# Editing an antibody Fv against UPF0250 protein C8D91_1698

Target, UPF0250 protein C8D91_1698 from Pseudomonadota (residues unprefixed): MIEMTDDIKEPNGFEFPCEYPVKAMGPNTDEFVKKITELVRQHAPEVSSNSVHSRVSSTGKYISVTVLVYAHSRNHLINIYQDLRADKEVVWTL

Starting Fv (heavy chain H: and light chain L:, each numbered sequentially): VH: QVQLVQSGAEVKKPGSSVKVSCKASGYDDVTYDIHWVRQAPGQGLEWMGWIDIDIGTKQYNEKFKGRVTITADKSTSTAYMELSSLRSEDTAVYYCARQGYGLDYWGQGTTVTVSS VL: DIQMTQSPSSLSASVGDRVTITCKASQNILNLLAWYQQKPGKAPKSLISSASTLQSGVPSRFSGSGSGTDFTLTISSLQPEDFATYFCQQGFLLPYTFGQGTKVEIK

All structures and binding outcomes here were predicted by a model, not measured.

## Step 1

H:D29Y/H:G100M/L:L32D scored far below the starting design, with no reliable pose. H:D29 had hydrogen-bonded to S57 and T59 in a target loop, H:G100 had grazed W92, and L:L32 had rested on R85. Tyrosine may have been too bulky to replace aspartate at that loop, though any of the edits could have contributed.

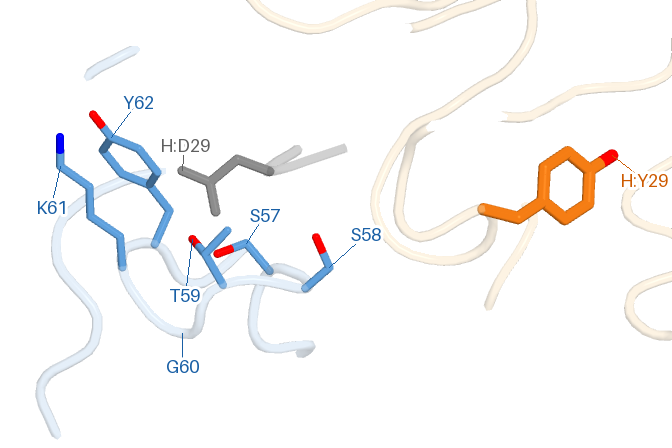
H:D29Y laid onto the earlier pose near target S57 and T59, with the old side chain gray, the new one orange and target residues blue. Dashes in these pictures mark polar contacts in a single prediction; the text goes by what most predictions agree on, which may be fewer bonds.

## Step 2

Predicted affinity fell sharply with L:F92W/L:L93V. Both original residues had packed against the target helix at I78 and Y81, with L:L93 also reaching R74 and L77. The variant could not be placed confidently, but a larger ring beside a shorter, branched side chain plausibly fitted this surface poorly.

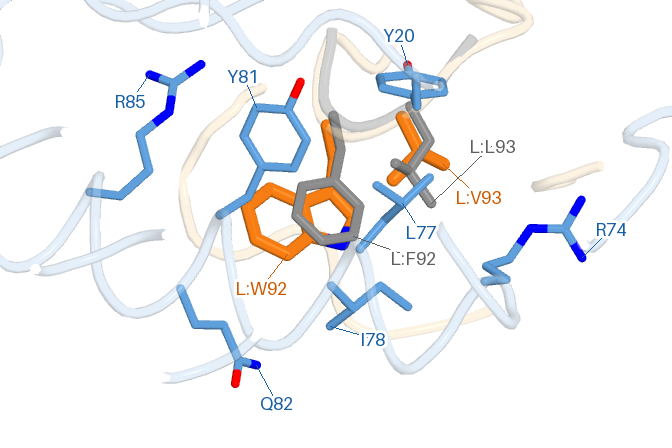
L:F92W/L:L93V beside target R74, L77, I78 and Y81.

## Step 3

L:L93G/L:L94I badly underperformed in silico, leaving the binding mode uncertain. Glycine removed the side chain that had covered the helix, probably a costly loss of hydrophobic packing. Isoleucine simultaneously reshaped the residue lying against target F14.

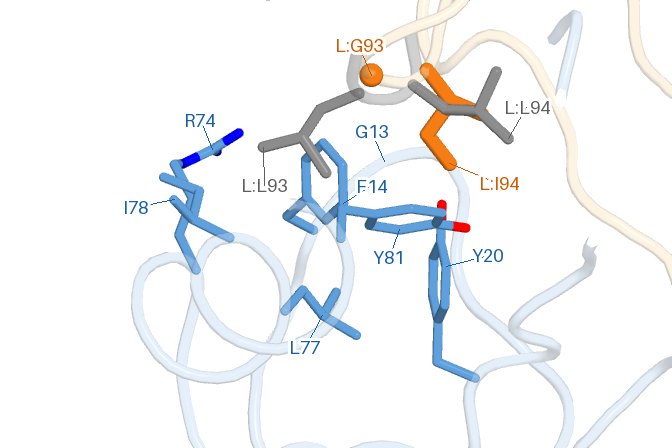
L:L93G/L:L94I near target F14, I78 and Y81.

## Step 4

L:N31R/L:L94P was predicted to diminish binding greatly and gave no dependable pose. L:N31 had only brushed R85, while L:L94 had contacted F14. Arginine may have been repelled by R85, or proline may have distorted CDR-L3.

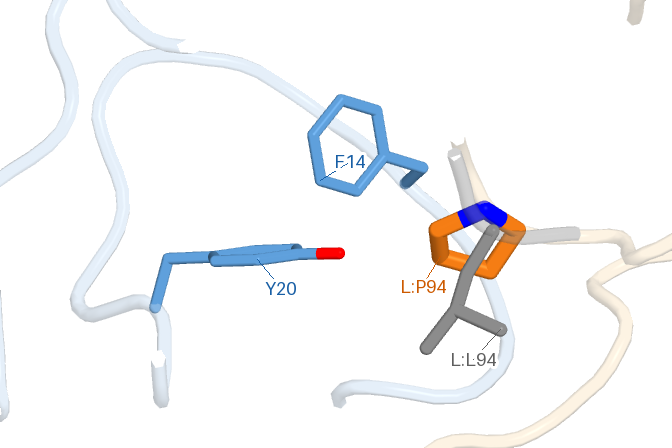
L:L94P with target F14 and Y20.

## Step 5

L:L30Y/L:S50P scored above the starting design and became the parent sequence. Leucine had lain against Q82 and R85; tyrosine kept the Q82 packing and added a hydrogen bond to it. L:S50 had skimmed R85, whereas proline made no lasting contact. Elsewhere, L:L94 replaced L:Y96 against target L94, H:V30 lost M25 and H:W50 lost P21. The new hydrogen bond may have helped, although neither edit was tested alone.

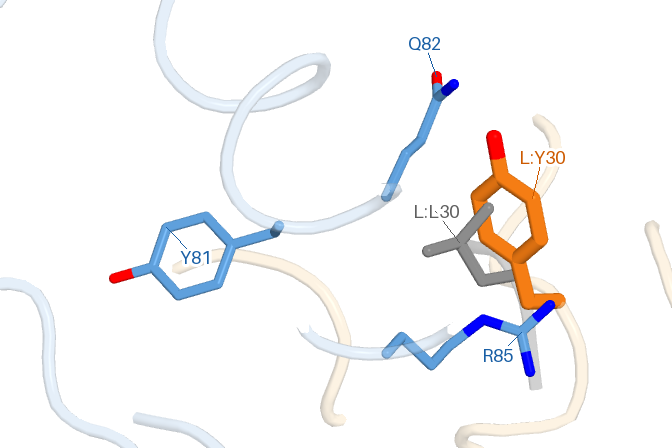
L:L30Y beside target Y81, Q82 and R85.

## Step 6

With H:Y32W/L:L93V, predicted affinity fell steeply and no trustworthy pose emerged. H:Y32 had leaned on R55, and L:L93 on R74 and Y81. Another loss involving a shorter residue at L:93 suggested that leucine's reach mattered, though tryptophan may also have crowded R55.

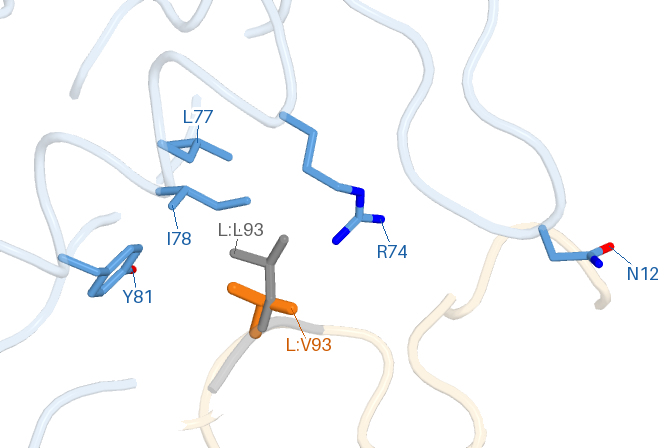
L:L93V facing target R74, I78 and Y81.

## Step 7

H:D29G/L:L94F/L:Y96E scored far below the parent sequence and could not be positioned reliably. Glycine removed the carboxylate that had bonded to S57 and T59. L:L94 had packed against target F14 and L94, with L:Y96 just touching T93 and L94. Extra bulk and charge may have suited that largely nonpolar patch poorly.

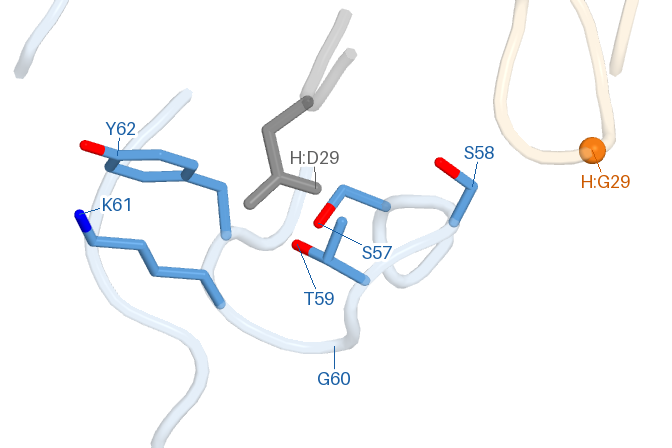
H:D29G superimposed on the earlier pose, near target S57, T59 and Y62.

## Step 8

A large fall in predicted affinity followed H:D29K/H:H35M, again without a credible pose. Lysine could not accept hydrogen bonds from the S57 and T59 loop as aspartate could, which offered a likely explanation. H:H35 had made only glancing contact with target L94, but its replacement could not be ruled out as a cause.

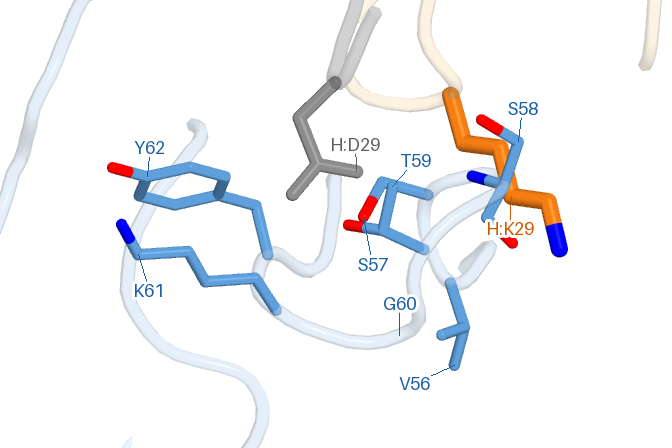
H:D29K overlaid on the earlier pose, near target S57, T59 and K61.

## Step 9

H:Q59Y/H:G100L underperformed heavily in silico, and its placement was unresolved. H:Q59 had fitted against F14, Y20 and P21, while H:G100 had sat at the edge of W92. Both edits added volume, and losing glycine may also have restricted the CDR-H3 backbone.

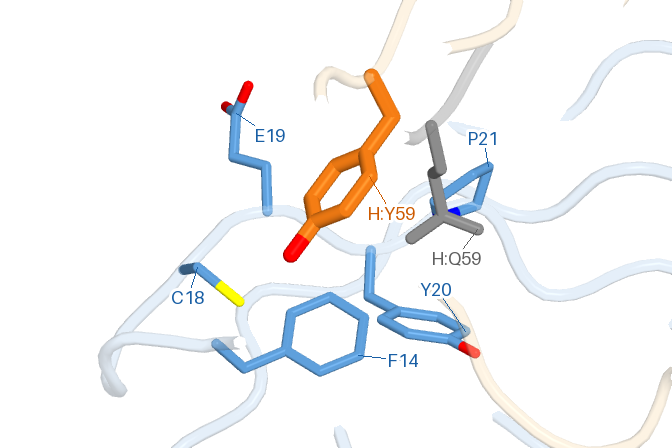
H:Q59Y with target F14, Y20 and P21.

## Step 10

H:D52I/H:Y101M/L:L32Y was predicted to diminish binding severely, with no convincing pose. H:D52 had formed salt bridges with K23 and R55 on the target's strands, which isoleucine could not supply. That loss was a plausible cause, alongside removing the ring that had covered V91 and W92 and enlarging the residue against R85.

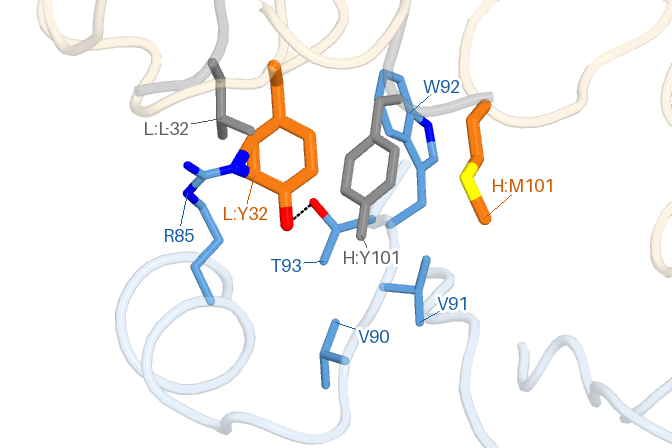
H:Y101M/L:L32Y near target R85, V91 and W92.

## Step 11

H:D54P/L:P95M scored far below the parent sequence. Proline at H:54 gave up the salt bridge to R55 and hardly reached it, while methionine at L:95 kept N12 but lost F14. The pose shifted: H:D33 gained a salt bridge to R55, but H:D29 lost hydrogen bonds to S57 and the T59 backbone. The new pairing apparently did not compensate.

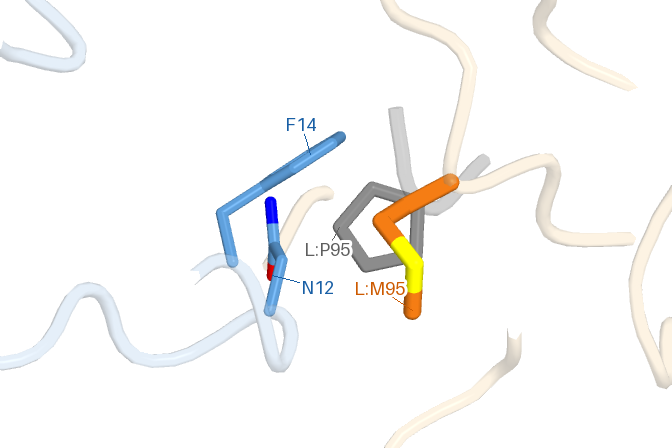
L:P95M beside target N12 and F14.

## Step 12

Predicted affinity rose with H:D52E/L:L32Q/L:P50S, which became the parent sequence. The longer glutamate kept the K23 salt bridge and exchanged the one with R55 for a hydrogen bond to H53. Glutamine preserved packing against R85 and added a hydrogen bond, while the restored serine made no stable contact.

H:H35, H:W50 and H:I55 gained packing against target L94, K23 and R55 respectively, although H:D29 loosened on its loop and H:T31 left W92. Better polar matching may have outweighed those losses.

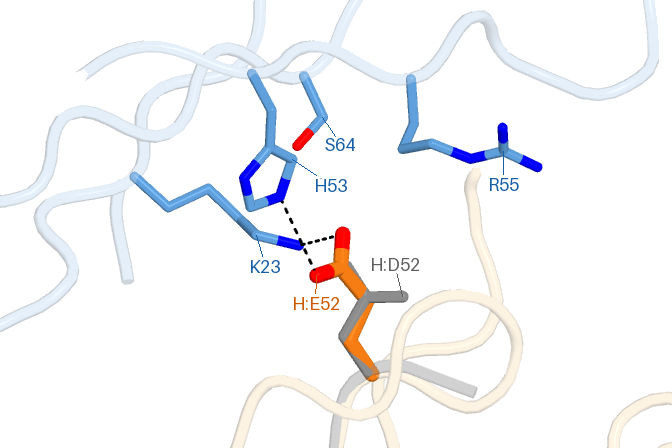
H:D52E among target K23, H53 and R55.

## Step 13

L:Y30D/L:Q32M outperformed the parent sequence in silico and replaced it. Aspartate gave up tyrosine's hydrogen bond and packing with Q82 and found no consistent partner. Methionine lay against R85 without glutamine's hydrogen bond, and H:V30 regained M25. These contacts did not readily explain the gain, but both hydrogen bonds appeared dispensable.

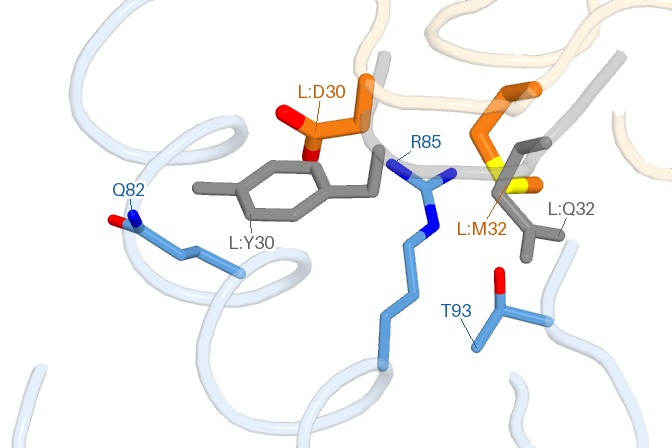
L:Y30D/L:Q32M near target Q82 and R85.

## Step 14

Predicted affinity fell far with H:D33L/H:G100L. Leucine at H:33 retained packing against target K23 and L94 but lost the K23 salt bridge. Both new leucines contacted W92, while H:V30 lost M25 and H:H35 lost target L94. Added hydrophobic contact seemed a poor exchange for a charge partner beside the lysine.

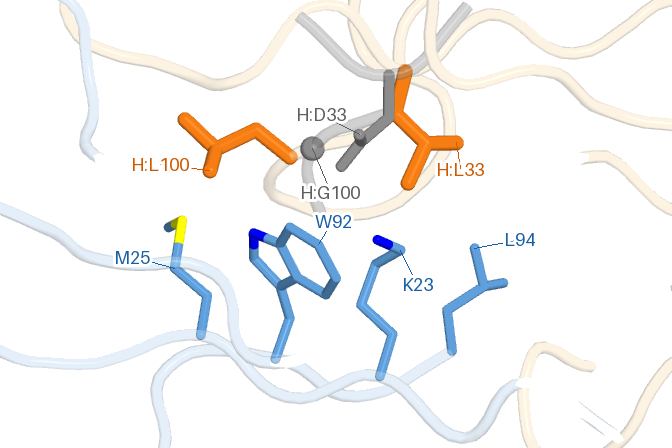
H:D33L/H:G100L with target K23, W92 and L94.

## Step 15

H:D28F/H:D33E/L:P95V scored far below the parent sequence and yielded no reliable pose. H:D28 had made a backbone hydrogen bond to S58, H:D33 had paired with K23, and L:P95 had rested on G13 and F14. Glutamate kept the charge, so its length may have mattered, or the other edits may have disturbed their loops.

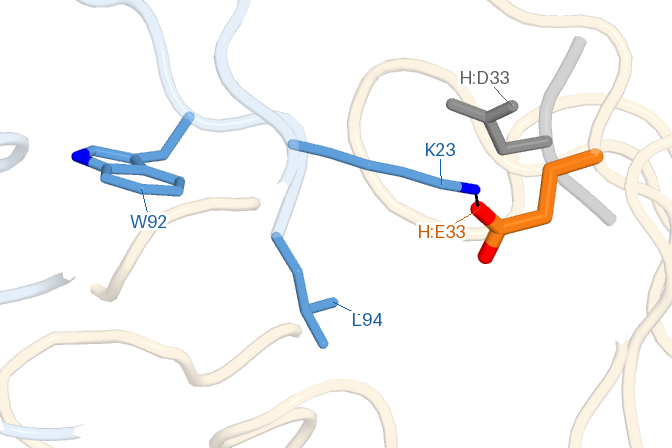
H:D33E beside target K23, W92 and L94.

## Step 16

H:T31V/H:E52D/H:Q99T underperformed by a wide margin in silico. Valine extended threonine's R55 contact to neighbours including M25, V56 and S64. Aspartate recovered the R55 salt bridge but lost H53, and H:I55 left R55. The shorter residue at H:99 scarcely reached target W92 and L94, where glutamine had packed. These losses presumably outweighed valine's broader contact.

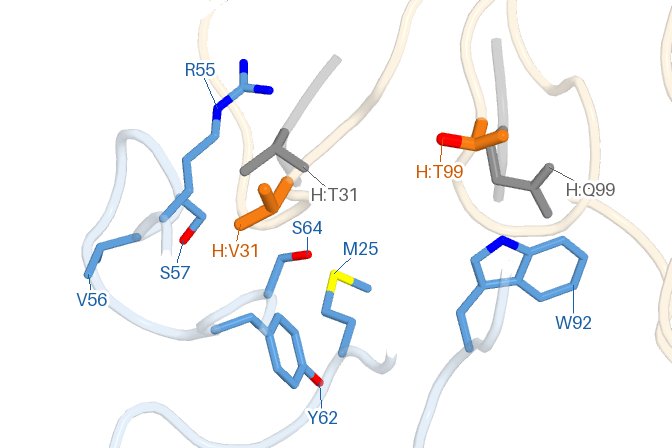
H:T31V/H:Q99T near target M25, R55, S64 and W92.

## Step 17

H:Q99H/L:L93E was predicted to diminish binding drastically, and its pose was indeterminate. Histidine put a rigid ring where glutamine had met target W92 and L94. Glutamate might have paired with R74, but it also brought charge to leucine's place against I78 and Y81, probably an unfavorable trade.

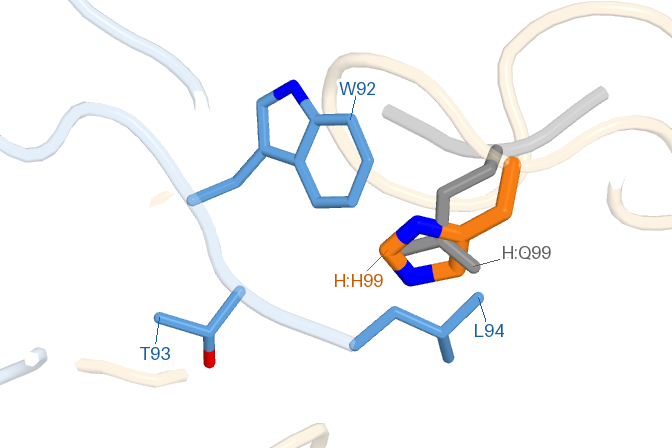
H:Q99H with target W92, T93 and L94.

## The resulting design

The best design came from step 13 and scored far above the start, with a confidently predicted interface. Its net edits were H:D52E/L:L30D/L:L32M.

Final sequence: VH: QVQLVQSGAEVKKPGSSVKVSCKASGYDDVTYDIHWVRQAPGQGLEWMGWIEIDIGTKQYNEKFKGRVTITADKSTSTAYMELSSLRSEDTAVYYCARQGYGLDYWGQGTTVTVSS VL: DIQMTQSPSSLSASVGDRVTITCKASQNIDNMLAWYQQKPGKAPKSLISSASTLQSGVPSRFSGSGSGTDFTLTISSLQPEDFATYFCQQGFLLPYTFGQGTKVEIK

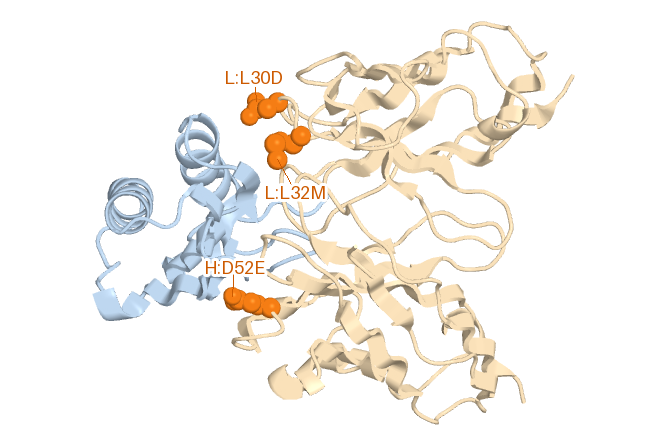
The final complex, with the target pale blue, the binder pale orange and side chains that differ from the start as orange spheres.

## What the predictions favored

Because edits always came in groups, preferences at single positions remained inferences. On the target's strands, the predictions favored acids facing the basic residues: H:D33 and H:E52 at K23, with the glutamate also reaching H53, and H:D54 at R55. They also favored a small hydrogen-bond acceptor, H:D29, at the T59 loop, and the reach of H:Q99 toward target W92 and L94.

Along the helix, they favored hydrophobic packing from L:F92 and L:L93, with a flexible, uncharged side chain such as L:M32 against R85. L:L94, L:P95 and H:Q59 covered target F14, while L:30 needed no direct contact.

The changes to avoid were those that accompanied large predicted losses: removing the interface acids, shortening or charging L:L93, enlarging H:G100, and reshaping the residues around F14.